Mutating a nanobody against an archaeal DUF2769 domain-containing protein

Target, a DUF2769 domain-containing protein from Archaea: MEGMKDMSEEERTQAIEKIKEVCKTFCGECPSYKGTGETELAFCALGKSNAIKEEKGCLCPSCPITGQMSLRWNYYCTRGAGKEQSAAGNAEK

Starting nanobody: QVKLEESGGGSVQTGGSLRLTCAASGRTSSIDTVGWFRQAPGKEREFVSGIELKYGRTGYADSVKGRFTISRDNAKNTVDLQMNSLKPEDTAIYYCAAWVVTMYHYYLDYYTYWGQGTQVTVSS

The predicted pose of the binder on its target:
């Protein structure tokens, strides 16, 4: 409720699922994601994967979701969400 | 409505170069990102490079990084993929794709558009 005033719990769930739909077309096709057994998405907002271990290239600097959220890192799937990488002082991309 | 057309494909020898162009028409100002995919016969589609059009931020698969360069020309509504040091394993049909994403607070709409593909063949 706080932080998303006027947004119902169903609306928040639907918004997250819509973001993941875009992620399927982008992060889901990423060379670091494919073949790993990982089924989660939206690592830039939700935190790093427990399954993805290898960095085989990153398309996230070009992602429409991270672009609209003004996120400036990469490899969120292996290194953490934007706020975690900001707190760690990781180099912006 | 966005239409994408690829061009610049063809045949080259190992070590050669090609430049692919993705030309966009229609509501091009709404495009957030253009990406290049490739698919060789019998293989899964591979996402090789992308560019975000407002700030020009780019990403690459490691298999092409250092050899391929993606760039944009917003005045011409084109995105190019410069492919240098080509190898036989780069042989594929190359497709461009565009993402249009609209976010309002907690609402999101999106569309993905695809070109028809252009063949790149790299001989030994």
């Amino acid at each position: 409720m706080e932080g998303m005033k006027d947004m119902s719990e169903e609306e928040r769930t639907q918004a997250i699922e819509k973001i993941k739909e875009v992620c399927k077309t982008f992060c889901g096709e990423c060379p670091s994601y494919k073949g790993t057994g990982e089924t989660e998405l939206a690592f830039c907002a939700l935190g790093k994967s427990n399954a993805i271990k290898e960095e085989k290239g990153c398309l996230c600097p070009s992602c429409p979701i991270t672009g609209q959220m003004s996120l400036r890192w990469n490899y969120y799937c292996t290194r953490g969400a934007g706020k975690e990488q900001s707190a760690a002082g990781n180099a912006e991309k | 409505q966005v239409k994408l057309e690829e061009s610049g494909g063809g045949s080259v020898q190992t070590g050669g170069s090609l430049r692919l162009t993705c030309a966009a028409s229609g509501r091009t100002s709404s495009i957030d990102t253009v990406g290049w995919f490739r698919q060789a016969p019998g293989k899964e589609r591979e996402f090789v490079s992308g560019i975000e059009l407002k700030y020009g931020r780019t990403g690459y698969a490691d298999s092409v990084k250092g050899r391929f360069t993606i760039s944009r020309d917003n005045a011409k509504n084109t995105v190019d993929l410069q492919m240098n040091s080509l190898k036989p394993e780069d042989t594929a049909i190359y497709y461009c794709a565009a993402w249009v994403v609209t976010m309002y607070h907690y609402y999101l709409d999106y569309y993905t558009y695809w070109g028809q593909g252009t063949q790149v063949t790299v001989s030994s």

All structures and outcomes here come from computational prediction, and none has been measured in an experiment.

1. What does W99L/M103T/L108F, all in CDR3, do to the starting design? Result: It ranks far lower. Originally, binder Trp99 lies against target Thr25, Phe26 and Pro64, Met103 meets target Gln68, and Leu108 rests on a target helix. The variant cannot be placed reliably, so loss of the broad tryptophan ring is only a possible cause.

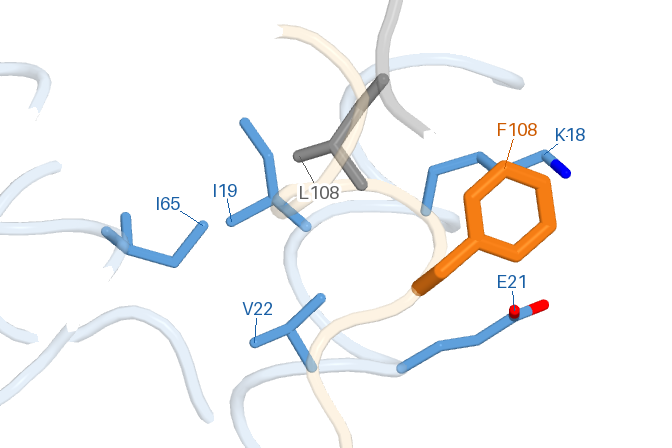
L108F laid onto the earlier pose near target Lys18, Ile19 and Val22, with the old side chain gray, the new one orange and target residues blue. Only one of the repeated predictions is pictured each time, with dashes for its possible hydrogen bonds; a bond that most other predictions lack is treated as absent in the text.

2. How does T33S/E52S/R57W/Y110K, spanning all three CDRs, compare with the start? Result: Predicted affinity falls sharply. The original residues touch target Phe26, the Pro61 to Pro64 stretch, Glu21 and Val22, and binder Thr33 hydrogen-bonds to the backbone of target Ser62. No dependable complex emerges to show which replacement matters.

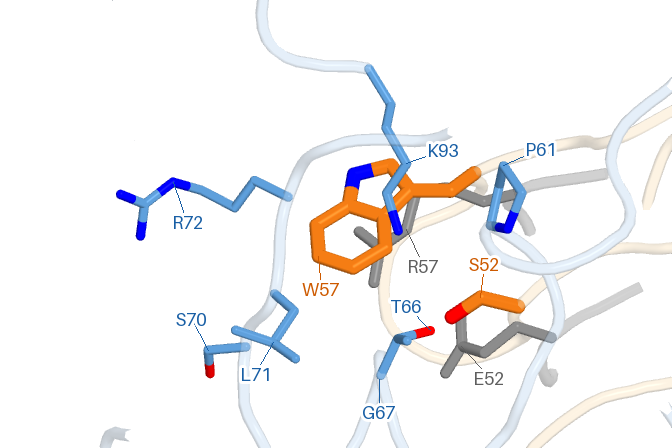
R57W and E52S near target Pro61, Gly67 and Arg72.

3. What follows from W99Y/Y106P/L108V in CDR3? Result: Predicted binding is reduced. Binder Tyr99 still meets target Phe26 and Pro64 but lacks tryptophan's hydrogen bond to Thr25. Pro106 and Val108 newly reach target Glu11 and Ala15, yet the nanobody shifts, and its framework Arg45 loses a salt bridge to target Glu29 and a hydrogen bond to Lys34.

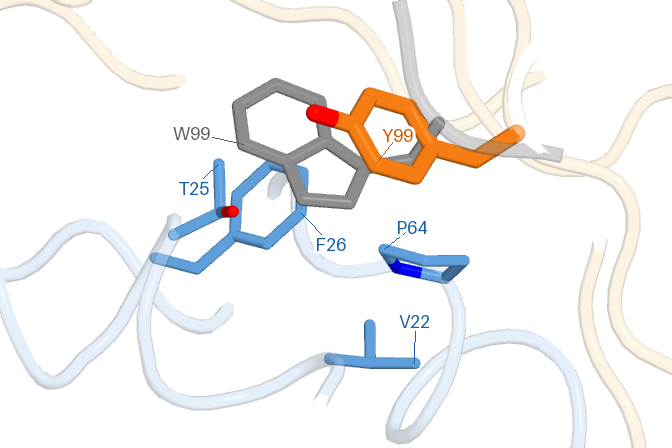
W99Y beside target Thr25, Phe26 and Pro64.

4. Where does E52H/T58R/W99F/M103Y, in CDR2 and CDR3, rank? Result: Lower than the start. Binder His52 keeps the contact with target Ser62, while Arg58 and Tyr103 only graze the surface. Of tryptophan's target partners, Phe99 retains just Phe26, suggesting that a smaller ring with no hydrogen-bond donor serves this site less well.

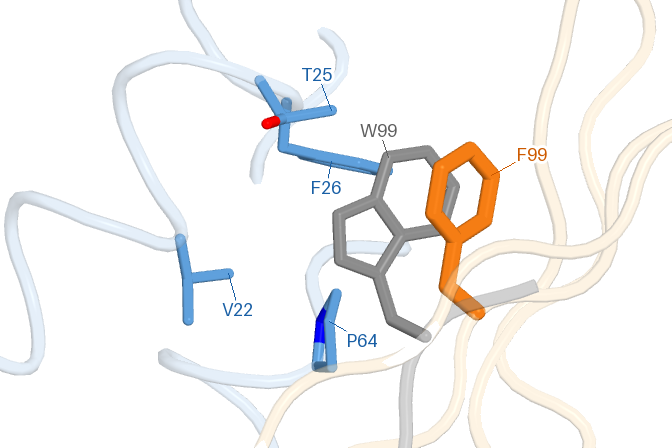
W99F with target Val22, Thr25, Phe26 and Pro64.

5. What happens with E52Y/Y107F/L108F/Y110F, in the same loops? Result: Predicted binding is improved, and this becomes the best design so far, with all four mutations carried forward. Binder Tyr52 extends glutamate's contact with target Ser62 to Pro64 and Gly67. Phe108 covers target Lys18, Ile19 and Val22 as leucine did, Phe110 adds target Thr25 to Glu21 and Val22, and binder position 107 makes no lasting contact. Wider coverage by flat aromatic rings may explain the gain, though no mutation is isolated.

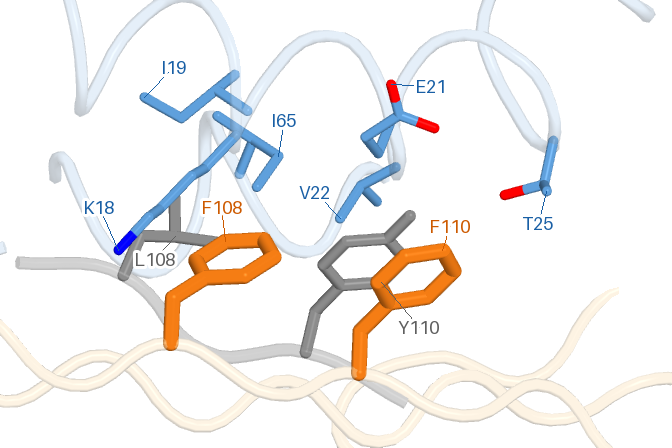
L108F and Y110F along target Lys18, Ile19, Glu21, Val22 and Thr25.

6. How does this new design respond to T33K/G50Y/I51L in CDR1 and CDR2? Result: The variant ranks far lower. Binder Thr33 had fitted against target Phe26 and Pro64, with Gly50 and Ile51 skimming target Ser62. Lysine and tyrosine could crowd this space, but there is no trustworthy binding geometry to confirm it.

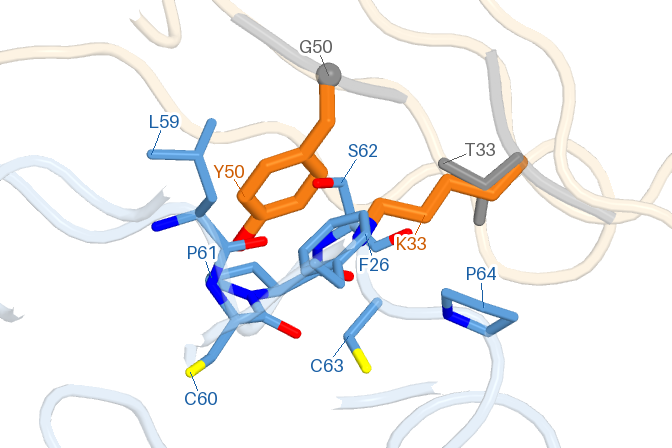
T33K and G50Y laid onto the earlier pose near target Phe26, Leu59, Ser62 and Pro64.

7. What is the effect of D32N/T33F/M103F/F108W in CDR1 and CDR3? Result: It is expected to reduce affinity greatly. Beforehand, binder Asp32 and Thr33 both touch target Pro64 and hydrogen-bond to target Gln68 and Ser62, respectively. Extra bulk at binder positions 33 and 108 may be hard to accommodate, although the variant's placement is too uncertain to tell.

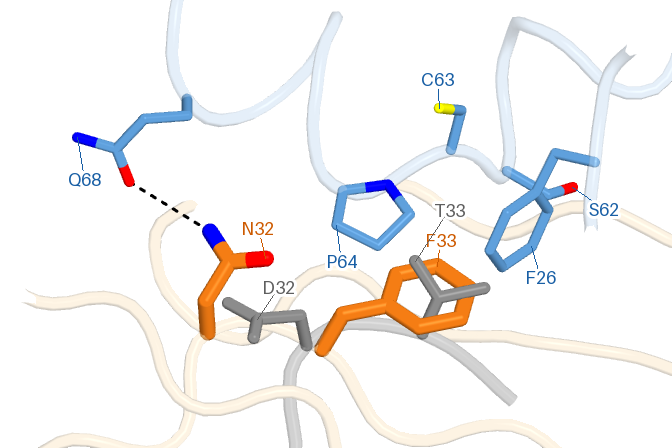
T33F and D32N near target Phe26, Pro64 and Gln68.

8. How does T33V/Y52S/F110K, one mutation per CDR, fare? Result: Predicted affinity falls steeply. Valine resembles binder Thr33 in shape but has no hydroxyl to offer the backbone of target Ser62. The other mutations remove rings that lay on target Pro64 and Val22. Any of these losses could matter, as the new contacts cannot be assigned.

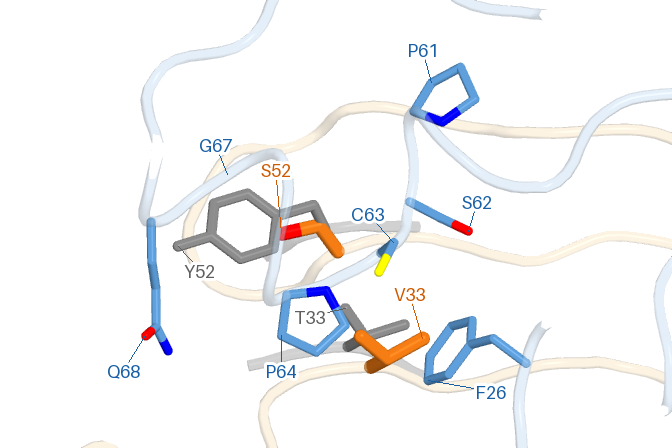
T33V and Y52S near target Ser62, Pro64 and Gly67.

9. What comes of G50T/V101L/Y106A in CDR2 and CDR3? Result: Predicted binding is much reduced. Binder Thr50 gains a hydrogen bond to target Ser62, but Leu101 loses valine's backbone hydrogen bond to target Gln68 and its contact with Val22. Ala106 gives up tyrosine's bond to target Glu11. Framework links to target Lys34 and Cys58 also disappear, and together the losses appear to outweigh the gains.

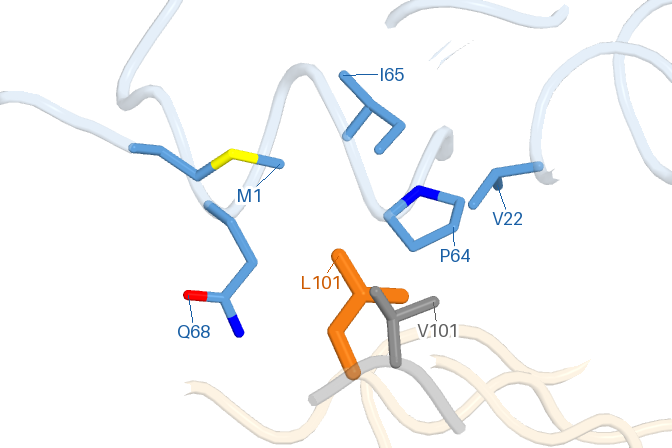
V101L among target Val22, Pro64, Ile65 and Gln68.

10. Where does T33Y/Y106W/F110V, in CDR1 and CDR3, stand? Result: It ranks far below the best design so far. Binder Tyr33 keeps threonine's partners, but the nanobody moves and its Asp32 leaves target Pro64 and Gln68. Trp106 lacks the hydrogen bond to target Glu11, and the short Val110 reaches only target Val22, probably covering too little of the helix.

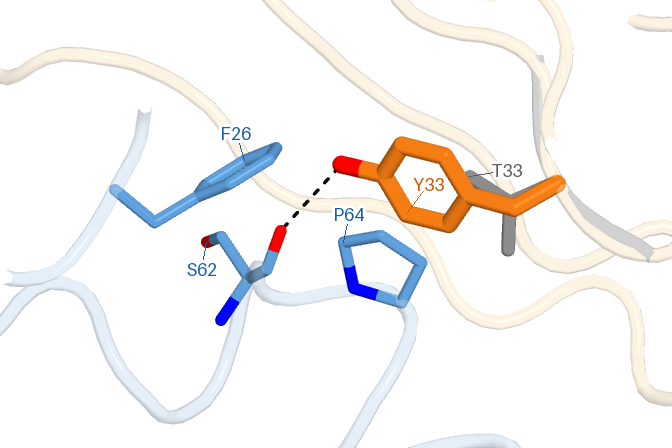
T33Y near target Phe26, Ser62 and Pro64, with the old binder laid onto the new pose.

11. What does D32N/Y52E/R57H/M103D do across the three CDRs? Result: Predicted affinity falls by a wide margin. Binder Asn32 preserves aspartate's contacts, whereas Glu52 loses target Pro64, a nonpolar ring that plausibly suits tyrosine better. His57 trades arginine's hydrogen bond to the target backbone at Pro61 for one at Lys93. The framework also loses backbone bonds to target Lys56 and Cys58.

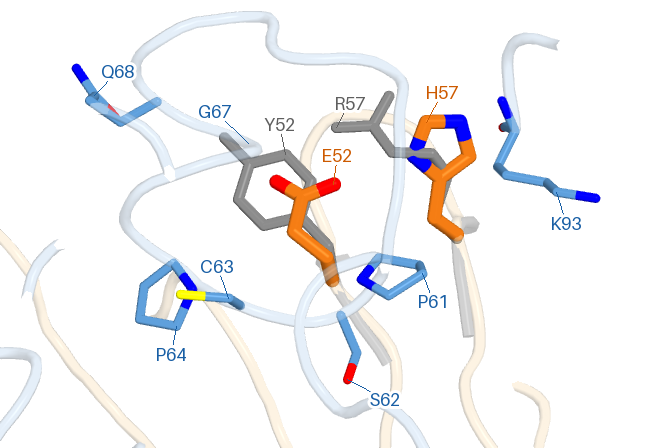
Y52E and R57H with target Pro61, Ser62, Pro64 and Lys93.

12. How does D32N/M103Y/F108Y, in CDR1 and CDR3, compare? Result: It ranks much lower. This time binder Asn32 loses the hydrogen bond to target Gln68, while position 103 stays marginal. Tyr108 touches target Ile19 and Ile65 but leaves Lys18 and Val22, perhaps because its hydroxyl is poorly suited to that largely nonpolar patch.

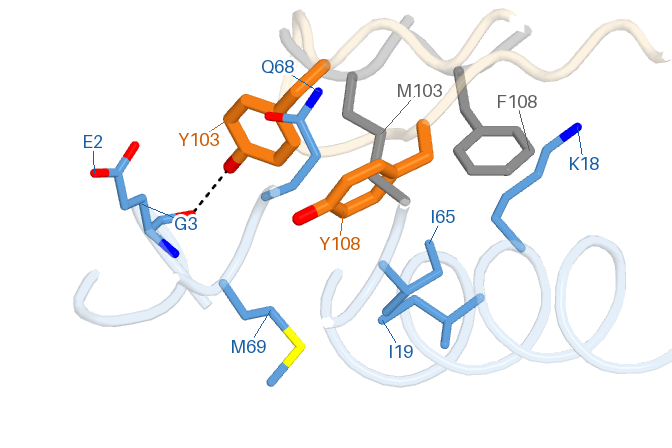
F108Y and M103Y near target Gly3, Lys18, Ile19 and Ile65.

13. What happens with Y55R/T58L/T112F in CDR2 and CDR3? Result: Predicted affinity rises, and all three mutations join the best design so far. Where binder Tyr55 only brushed target Gly67, the long, flexible Arg55 hydrogen-bonds to that residue's backbone and to target Ser70. Phe112 settles against target Thr25, which threonine scarcely reached. Binder Leu58 remains peripheral, and Tyr106 loosens from target Glu11. The new bonds and ring contact may both contribute.

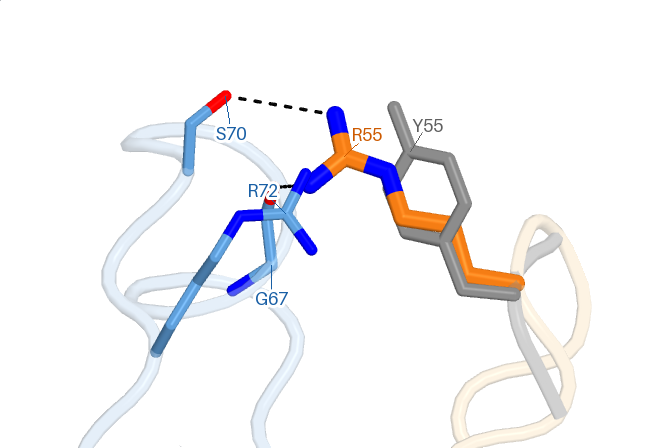
Y55R beside target Gly67, Ser70 and Arg72.

14. How does the updated design take Y52N/W99F/F110Y/F112L in the same loops? Result: Predicted binding is reduced. Binder Asn52 gains a hydrogen bond to the backbone of target Cys63 but uncovers Pro64 and Gly67. Phe99 also loses target Pro64, along with the bond to Thr25. Tyr110 leaves target Thr25, while Leu112 still touches it. Thinner coverage of the proline is one likely cost.

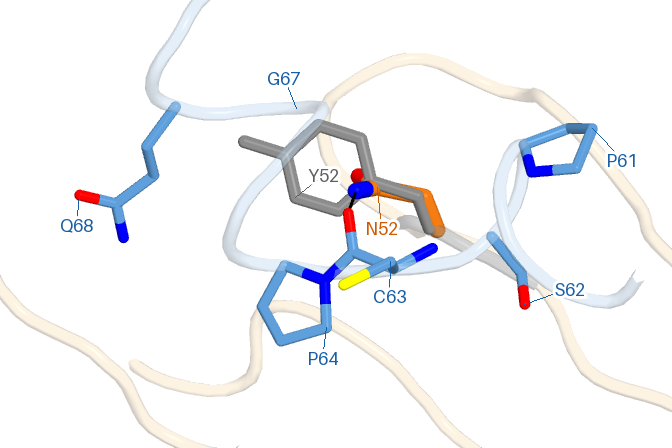
Y52N near target Ser62, Cys63, Pro64 and Gly67.

15. What is the outcome of Y52F/L58P/G59A/F112I, mostly in CDR2? Result: The variant ranks far lower. Binder Phe52 and Ile112 keep their predecessors' partners, and Ala59 gains contact with target Leu59 and Pro61. However, binder Tyr60 and Arg55 lose hydrogen bonds to target Cys58 and Gly67. Adding a rigid proline while removing a flexible glycine may distort this strand.

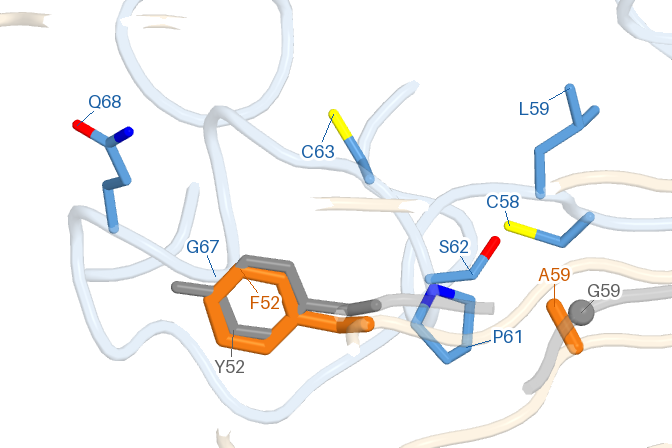
Y52F and G59A with target Cys58, Leu59, Pro61 and Ser62.

16. What does F108L/F110I/F112L do in CDR3? Result: It is expected to reduce affinity strongly. Binder Leu108 retains only target Lys18, Ile110 retains only target Val22, and Leu112 hardly reaches target Thr25. All three remain hydrophobic, so the size and shape of the rings, taken together, seem to matter along this helix.

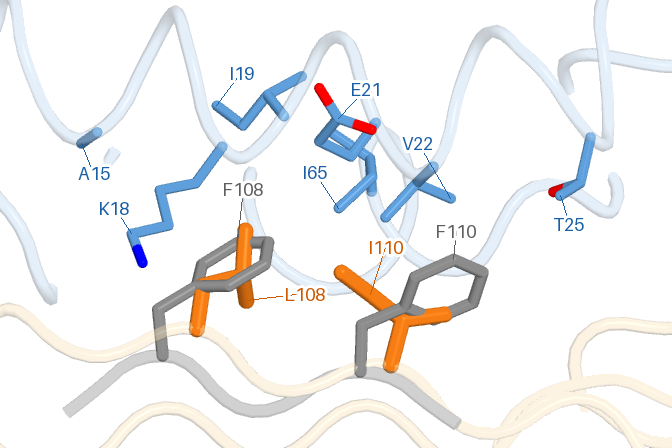
F108L and F110I along target Lys18, Ile19, Val22 and Thr25.

17. How does G59N/Y106N/F112N, in CDR2 and CDR3, fare? Result: Predicted affinity falls. Binder Asn59 adds hydrogen bonds to target Cys58 and Ser62, but Asn112 mostly withdraws from target Thr25 and Asn106 has no stable partner. Binder Phe47 also loses target Phe26 and Glu29, and Arg55 its bond to target Gly67. The new polar contacts apparently do not compensate.

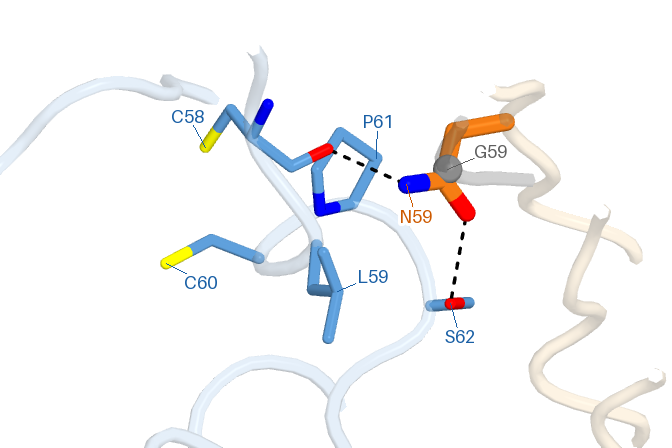
G59N beside target Cys58, Leu59, Pro61 and Ser62.

18. What follows from G50A/I51V/Y106I in the same loops? Result: Predicted binding is essentially unchanged, and the mutations are not kept. The methyl group of binder Ala50 reaches target Phe26, while Val51 and Ile106 stay at the fringe, near target Ser62 and Glu11. These lightly engaged positions seem to tolerate such changes.

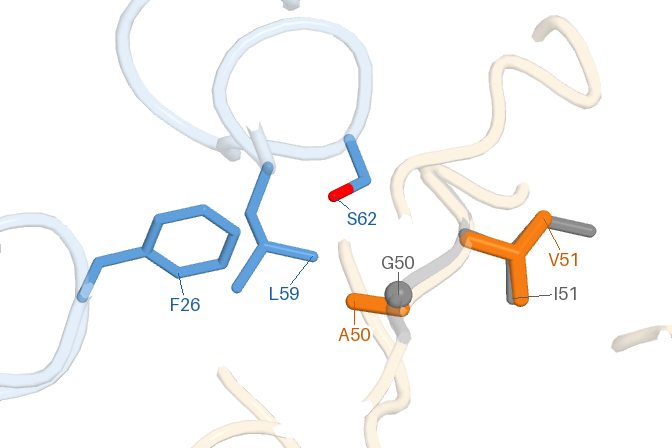
G50A and I51V near target Phe26, Leu59 and Ser62.

19. Where does R55Y/W99Y/V101I, also in CDR2 and CDR3, rank? Result: Far lower than the best design so far. Binder Tyr55 forfeits arginine's hydrogen bonds to target Gly67 and Ser70. Ile101 loses target Val22 and the backbone bond to Gln68, as leucine did in round 9. Tyr99 still covers target Phe26 and Pro64 and bonds to the Thr25 backbone, so the other two mutations may account for much of the drop.

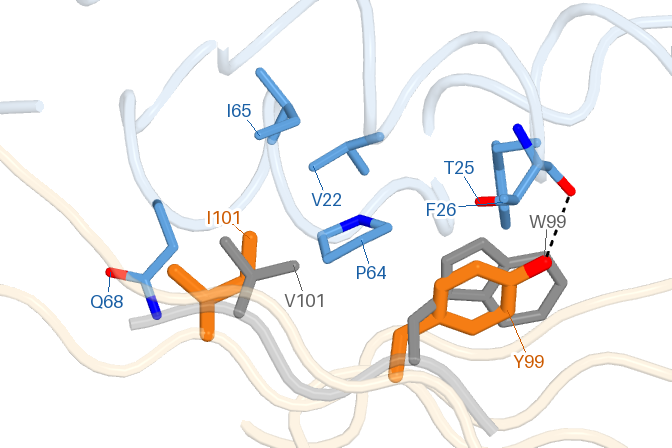
W99Y and V101I among target Val22, Thr25, Phe26, Pro64 and Gln68.

The best design overall comes from round 13, carries E52Y/Y55R/T58L/Y107F/L108F/Y110F/T112F and ranks higher than the start.

Final nanobody: QVKLEESGGGSVQTGGSLRLTCAASGRTSSIDTVGWFRQAPGKEREFVSGIYLKRGRLGYADSVKGRFTISRDNAKNTVDLQMNSLKPEDTAIYYCAAWVVTMYHYFFDFYFYWGQGTQVTVSS

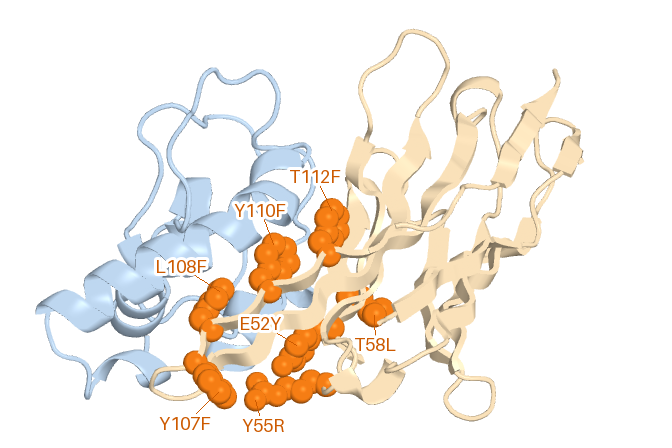
The final complex, with the target pale blue, the binder pale orange and side chains that differ from the start as orange spheres.

What does this target want from a binder? The predictions favor aromatic coverage of two helical patches. Binder Phe108, Phe110 and Phe112 line the target helix from Lys18 to Thr25, Tyr52 covers target Ser62, Pro64 and Gly67, and Trp99 bridges the patches at target Phe26 and Pro64.

They also favor well-placed hydrogen bonds: binder Thr33 to the backbone of target Ser62, Asp32 and the Val101 backbone to target Gln68, and Arg55 to target Gly67 and Ser70. The framework takes part too, with binder Glu44 and Arg45 forming salt bridges to target Lys34 and Glu29, Phe47 resting on target Phe26 and Leu59, and Tyr60 and Asp62 pairing with the target backbone at Cys58 and Lys56.

On the binder, the predictions argue against replacing Asp32, Thr33, Gly59 or Trp99, enlarging Val101, or exchanging the helix-facing phenylalanines for smaller or more polar residues. Every round changes several positions, so these preferences are inferred from combinations of mutations.